# Side-chain swaps in a minibinder against a bacterial peptidyl-prolyl isomerase

The target is a bacterial peptidyl-prolyl cis-trans isomerase.

Target sequence: MAKNYSAEVEKHTANFDPSKQYRVTLKTNAGTIRLDLRPDKAPGHCKNMVGLAKAGFYDGCIFHRVIDGFMIQGGDPTGTGTGGPGYQIDAEFNDLPHESGVLSMARSQDPNSAGSQFFICLPGNTSFLNGQYTAFGKVADEESLEVVKKIGSTETNPGDRPRDEQTIEKATAEVIG

Starting minibinder sequence: SKSMLEIVEEILAEAKRQAKEEIKDGEKKERIFKLIKILKRLLANPEEAELALILANFIKREIKKIKAAQ

Predicted complex (target, then binder):
Amino acid sequence: MAKNYSAEVEKHTANFDPSKQYRVTLKTNAGTIRLDLRPDKAPGHCKNMVGLAKAGFYDGCIFHRVIDGFMIQGGDPTGTGTGGPGYQIDAEFNDLPHESGVLSMARSQDPNSAGSQFFICLPGNTSFLNGQYTAFGKVADEESLEVVKKIGSTETNPGDRPRDEQTIEKATAEVIG
Amino acid sequence: SKSMLEIVEEILAEAKRQAKEEIKDGEKKERIFKLIKILKRLLANPEEAELALILANFIKREIKKIKAAQ
Repeated sequence: MAKNYSAEVEKHTANFDPSKQYRVTLKTNAGTIRLDLRPDKAPGHCKNMVGLAKAGFYDGCIFHRVIDGFMIQGGDPTGTGTGGPGYQIDAEFNDLPHESGVLSMARSQDPNSAGSQFFICLPGNTSFLNGQYTAFGKVADEESLEVVKKIGSTETNPGDRPRDEQTIEKATAEVIG
Repeated sequence: SKSMLEIVEEILAEAKRQAKEEIKDGEKKERIFKLIKILKRLLANPEEAELALILANFIKREIKKIKAAQ
């Protein structure tokens, strides 16, 4: 039975305040990605990612699925696309457009099935995701977008898995305003 | 009744034909083919059927908009 991170996430987010500004930083082997969260649009998703980052859940996760011109997807500790944190969270659909660098949440066919897996949109037309997936943040700066694009351009095997692993070495979360 | 995958395959086939034969503007044609490429990669994974349907319907609407403007 997979571990359930619910209690650990609650411990790390006891003081979560959706009126504050949060940044999640992913130090990857391709560079650093800084993600500015939007708890005003998706408070549960933001709380979840902050808690998982603080719990060390994303440390060692890979971007297991990369589709050039579309998105990079990670946050599964098994690296298979089937794993998660042992619980699910409800959808928080909102009006943030899925533009280049937008952080959004992976899910199964059930809209209320998100767990830990997330994706970051690449440059291209991703607006077909609007209203269908929970957007909850965006890359903070151009440097971060360039790292996302670098990961997005990596060669992949069938099934969209990077040939050279793209690894989150450390994920952290902080209040920035 | 048709399955979600059968519906996507029908939309994909018509979208490829329309993009090749009925879109005049080269940049708009290329934009549609980029979306078609993504759709094909989603179809390679049966677990992506719902996302594939969402994208397929989006491509259909985009082609309709392009044709209406030309």

All structures and effects on binding described here are computed, so they are plausible estimates and not measurements.

## Helix 3 opposite target Phe128 and Gln132

Round 1 makes the swap L55W in helix 3 of the starting design, the first parent, and gives a much poorer predicted binder. In the parent, Leu55 rests against the ring of target Phe128. With tryptophan there, the binder cannot be placed on the target with confidence, so no new contacts can be described. The rigid indole is probably too bulky for a site that accommodates leucine, and the swap is dropped.

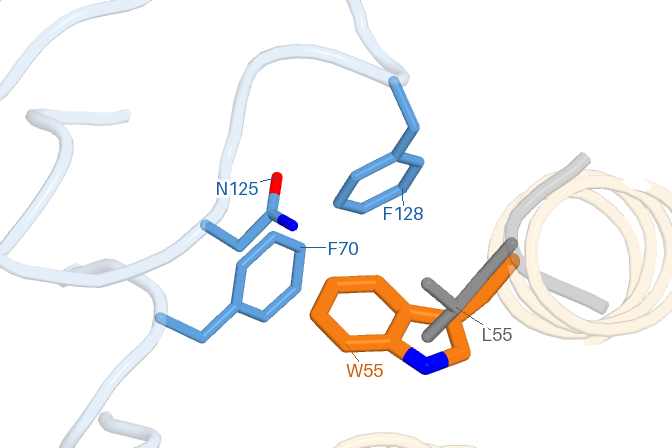
The L55W swap near target Phe70, Asn125 and Phe128, with the old side chain in gray, the new one in orange and target residues in blue. Dashes in these pictures mark polar contacts in a single prediction; only those that persist from model to model count as bonds in the text.

Round 2 tests I54Y at the adjacent position, and the variant is a poorer predicted binder. Binder Ile54 lies against target Gln132. Tyrosine keeps that contact, adds a hydrogen bond to the same residue and reaches target Phe128, but the salt bridge between binder Glu50 and target Arg107 disappears. Making room for the ring may shift the helix at a cost that the added contacts do not repay. Ile54 stays.

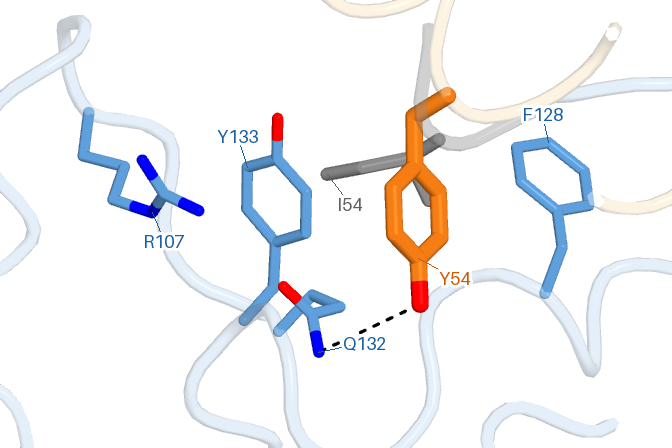
The I54Y swap with target Arg107, Phe128, Gln132 and Tyr133.

## Helix 2 along the target's strands

In round 3, L42I in helix 2 yields a better predicted binder. Leu42 only grazes target Arg65, Ile67 and Phe70, whereas isoleucine settles against the Phe70 ring. The two side chains are equal in size and similarly hydrophobic, so the gain likely comes from shape, with isoleucine's branch nearer the backbone putting nonpolar surface where the ring can meet it. This variant becomes the parent.

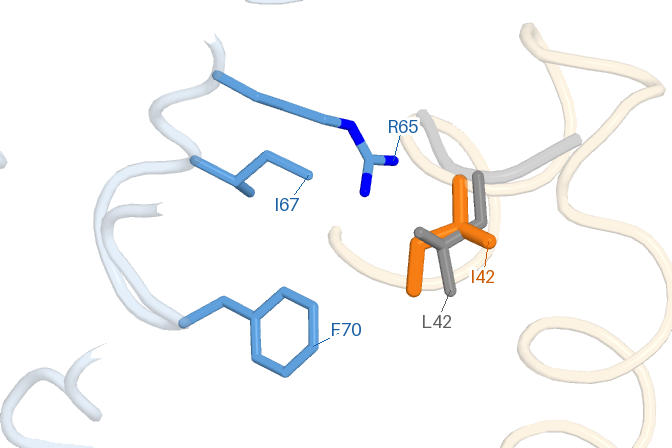
The L42I swap with target Arg65, Ile67 and Phe70.

Round 4 introduces R41M, also in helix 2, and produces a poorer predicted binder. Binder Arg41 lies along target Ile67, donates a hydrogen bond to the backbone of target Val66 and forms a salt bridge with target Asp160. Methionine preserves only the Ile67 contact. It can imitate arginine's aliphatic stem but not its charged tip, which suggests that the polar interactions matter here. The parent keeps Arg41.

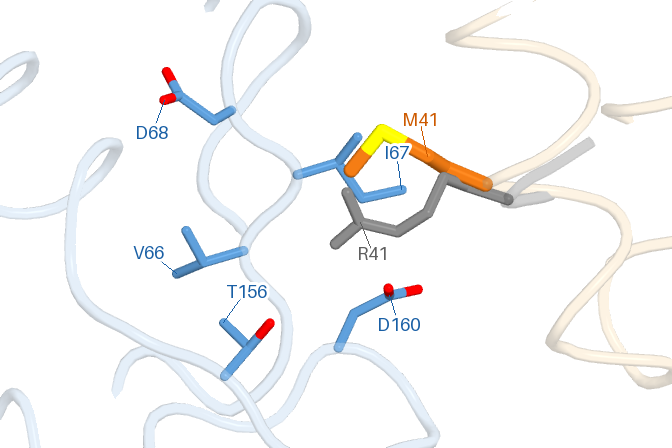
The R41M swap with target Val66, Ile67, Asp68, Thr156 and Asp160.

## Helix 3 and the loop leading into it

With L51F in helix 3, round 5 gives a predicted binder about as good as the parent. Leu51 contacts target Tyr133, while phenylalanine extends to target Arg65, Phe70, Phe119 and Leu129 as well. Binder Ile54 also gains a contact with Tyr133. This largely hydrophobic site appears to have room for a ring, but the contacts do not explain why filling it brings no benefit. Leu51 is retained.

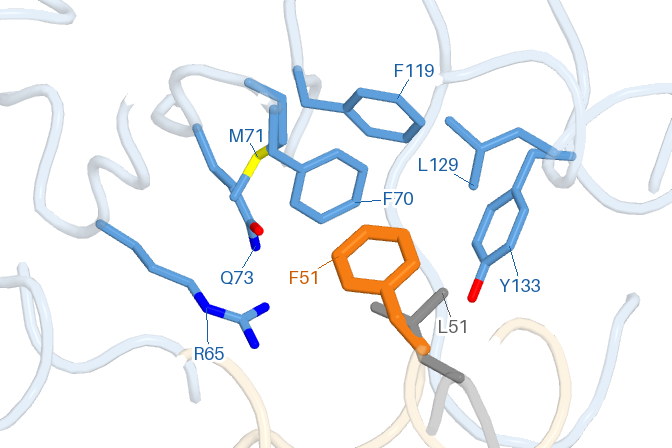
The L51F swap among target residues including Arg65, Phe70, Phe119, Leu129 and Tyr133.

Round 6 tries L55Y, and the result is a much poorer predicted binder. Tyrosine meets target Phe128, as leucine does, but the surrounding interface changes. Binder Ile38 picks up target Ile67 and Gly69, binder Leu51 reaches Phe128, and binder Glu50 loses its salt bridge to target Arg107. Taken with L55W, this suggests that a large aromatic residue at position 55 disturbs how the binder sits. The parent is unchanged.

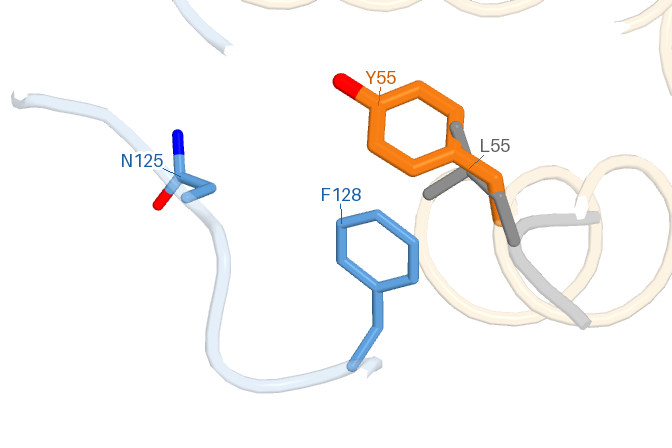
The L55Y swap with target Asn125 and Phe128.

Round 7 combines a loop swap and a helix 3 swap, E47K/E50I, and gives a better predicted binder. Glu47 has no persistent target contact, and the lysine replacing it just brushes target Thr82. Ile50 keeps the contact that Glu50 makes with target Gln109 while giving up the salt bridge to target Arg107. That bridge is evidently dispensable in this combination, perhaps because exposed ion pairs compete with water and often contribute little. Neither swap is tested alone, so the credit cannot be divided, and both pass into the new parent.

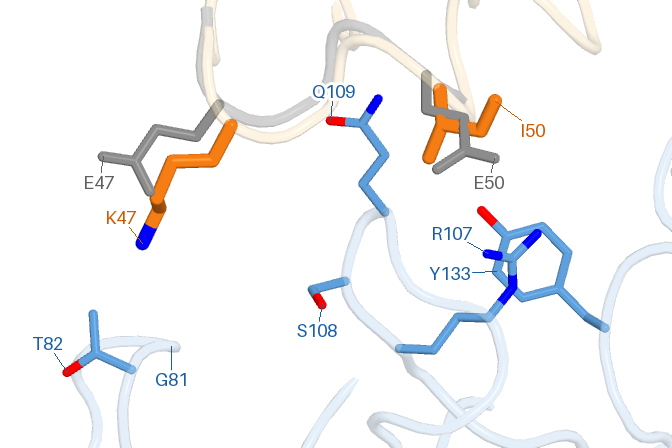
The E47K/E50I swaps with target Gly81, Thr82, Arg107, Ser108, Gln109 and Tyr133.

## The periphery of helix 2 and the face of helix 3

In round 8, R31D reverses a charge in helix 2, and the variant is a better predicted binder. Neither arginine nor aspartate makes a lasting contact with the target, so the contacts offer no explanation. Longer-range electrostatics or an effect on the binder's own helix is possible. Asp31 is carried forward.

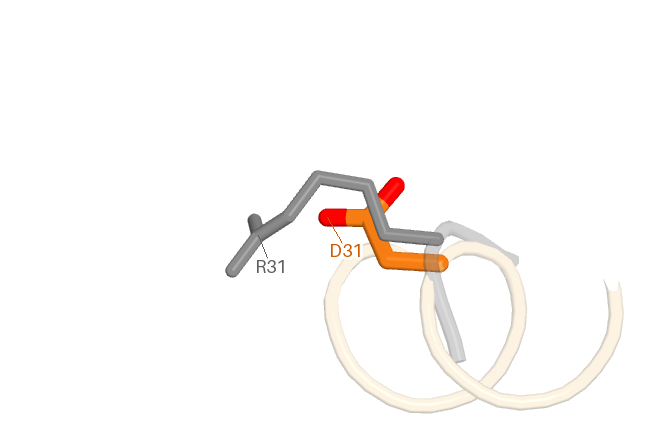
The R31D swap, with no target residue near enough to be drawn.

Round 9 places I54W in helix 3 and yields a much poorer predicted binder. In the current parent, Ile54 nestles among target Phe128, Gln132 and Tyr133, but tryptophan holds only Gln132. Elsewhere, binder Leu51 trades target Phe70 for Phe128, binder Arg41 loses its hydrogen bond to target Val66, and binder Glu48 no longer lies closely against target Arg65. As with I54Y, a large ring seems to displace the binder, and here the disruption reaches helix 2. Ile54 remains.

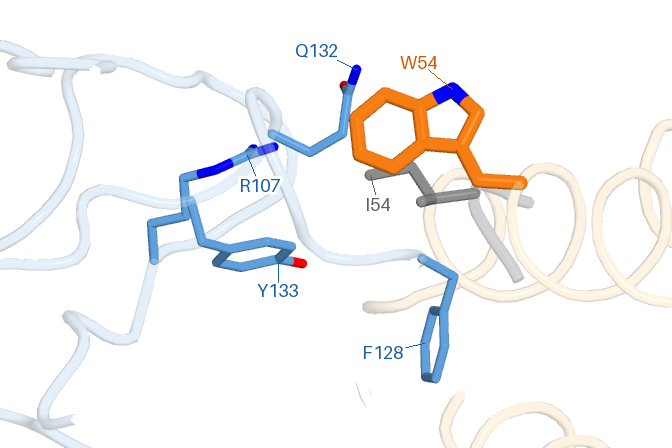
The I54W swap with target Arg107, Phe128, Gln132 and Tyr133.

## The contacts at target Arg65 and Asn125

Round 10 shortens an acidic loop residue with E48D, giving a predicted binder that is neither clearly better nor poorer. Binder Glu48 both lies against target Arg65 and forms a salt bridge with it. Aspartate loses the close packing but maintains the bridge, which suggests that charge matters more than length at this position. The parent keeps Glu48.

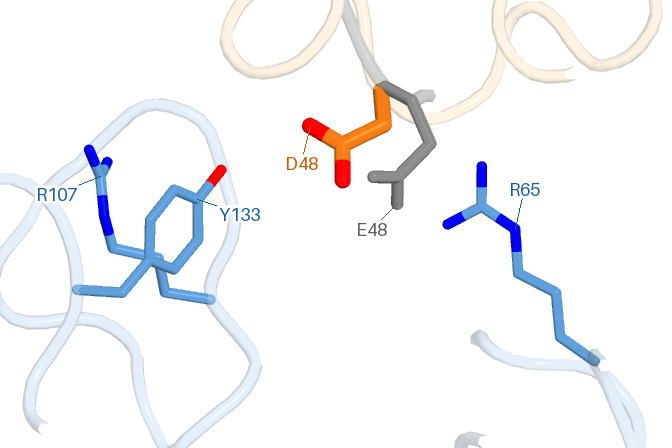
The E48D swap with target Arg65, Arg107 and Tyr133.

Round 11 pairs that swap with one in helix 2, as L35S/E48D, and the variant is a much poorer predicted binder. Asp48 again bridges to target Arg65. Binder Leu35 rests against target Asn125, which the small, polar serine scarcely reaches. Because E48D alone changes little, L35S is the likelier cause, although this round cannot exclude an effect of the combination. Neither swap is kept.

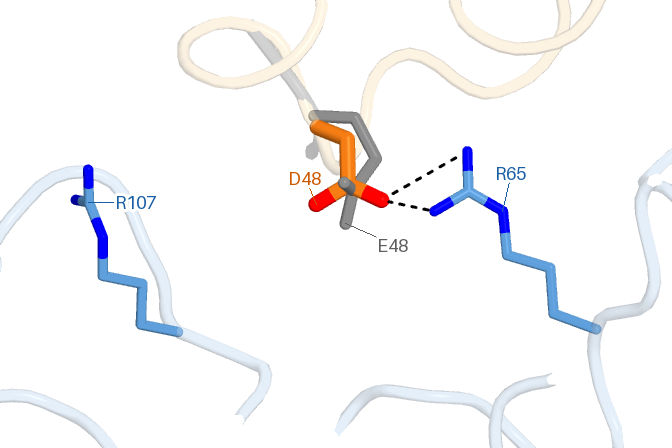
The E48D swap of the L35S/E48D pair, with target Arg65 and Arg107.

Round 12 applies L35S alone and likewise gives a much poorer predicted binder. The contact with target Asn125 again fades to a light touch, so the serine is enough to cause a large loss without E48D. Although asparagine is polar, leucine presumably covers a useful patch of surface around it that serine is too short to reach. Serine's lower helix propensity may add to the cost. Leu35 stays.

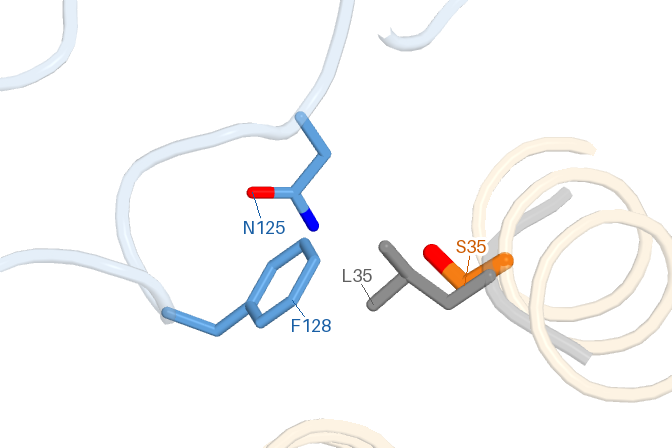
The L35S swap with target Asn125 and Phe128.

In round 13, the loop charge reversal E48R makes a poorer predicted binder. Arg48 finds a hydrogen bond to the backbone of target Arg107, but the salt bridge with target Arg65 gives way to positive charges in close proximity. Lost attraction and added repulsion probably outweigh the new bond, a reading consistent with the tolerance for aspartate. Glu48 is retained.

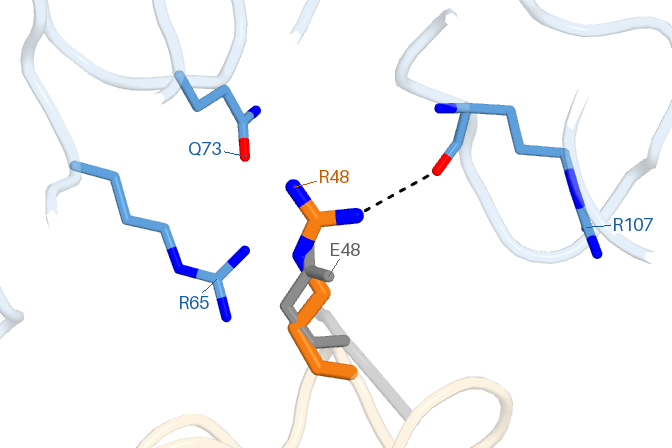
The E48R swap with target Arg65, Gln73 and Arg107.

## Helix 2 contacts and helix 1

Round 14 tests L35Y, which is a poorer predicted binder than the parent. Tyrosine preserves leucine's contact with target Asn125, adds a hydrogen bond to it and extends to target Phe128, so the contacts alone do not account for the decline. The loss is smaller than with serine, suggesting that bulk is useful here but that leucine's aliphatic shape fits best. The swap is not adopted.

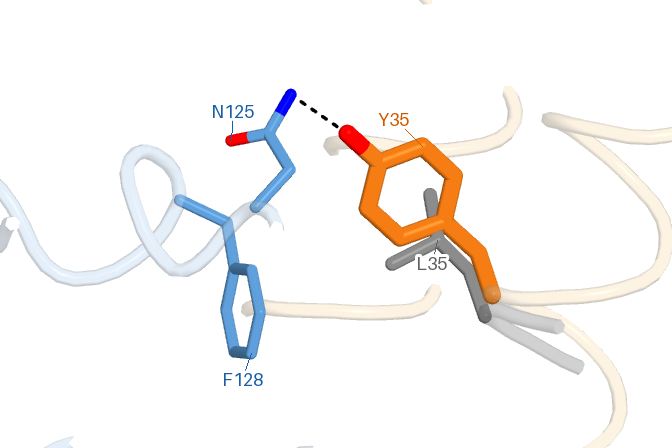
The L35Y swap with target Asn125 and Phe128.

Round 15 changes helices 1 and 2 with L12K/R41A, and a poorer predicted binder results. Position 12 has no stable target contact as either leucine or lysine. Ala41 still touches target Ile67 but lacks arginine's hydrogen bond to target Val66 and its salt bridge to target Asp160. The resemblance to R41M points to these lost polar interactions, although L12K is not isolated and could affect the binder's fold. The parent stands.

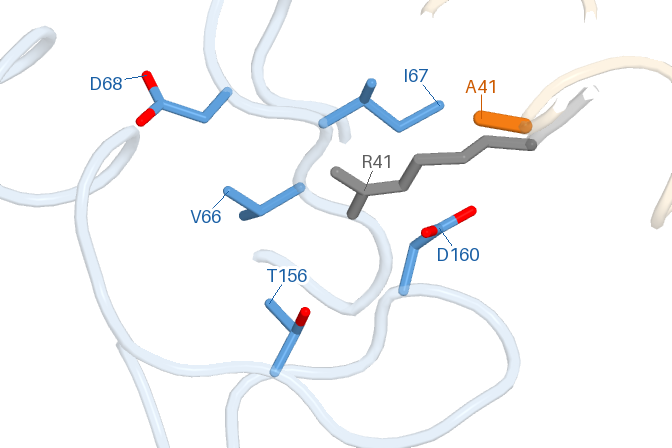
The R41A swap with target Val66, Ile67, Asp68, Thr156 and Asp160.

## The interface as a whole

The best design of the series is the round 8 variant, which carries R31D/L42I/E47K/E50I. It is a much better predicted binder than the starting design, and its interface is modelled with confidence.

Final sequence: SKSMLEIVEEILAEAKRQAKEEIKDGEKKEDIFKLIKILKRILANPKEAILALILANFIKREIKKIKAAQ

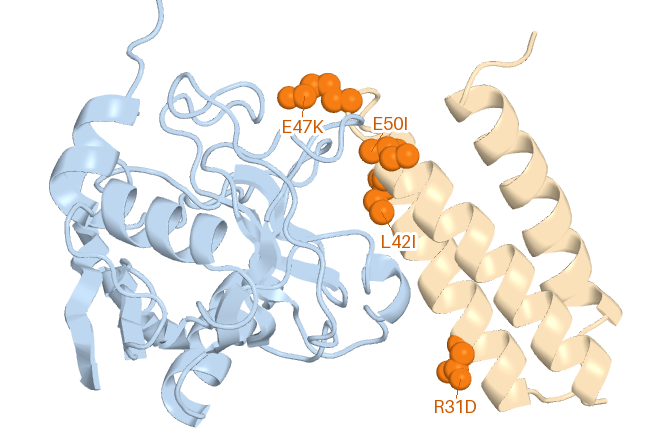
The final complex, with the target in pale blue, the binder in pale orange and the side chains that differ from the start as orange spheres.

The predictions favor a binder face made mostly of medium-sized aliphatic side chains set against the target's aromatic residues. On helix 2, Ile38 and Ile42 meet target Phe70, with isoleucine preferred to leucine at 42, and Leu35 covers target Asn125. On helix 3, Leu51 contacts target Phe70 and Tyr133, Ile54 sits among target Phe128, Gln132 and Tyr133, and Leu55 and Phe58 lean on Phe128. Position 51 also accepts phenylalanine, without a predicted gain.

Around this face, the predictions favor arginine at binder position 41, where it reaches the target's Val66 backbone and Asp160, and an acidic residue of either length at 48, opposite target Arg65. Binder Lys47 and Ile50 are favored as a pair: in the final model, the lysine hydrogen-bonds to the backbone of target Gly81 and the isoleucine rests on target Gln109. Binder Asp31 is favored without any direct contact.

The changes to avoid, on these predictions, are tyrosine or tryptophan at binder positions 54 and 55, serine or tyrosine at 35, loss of the arginine at 41, and a positive charge at 48. A larger side chain often adds contacts on this target without improving predicted binding, so fit appears to matter more than bulk.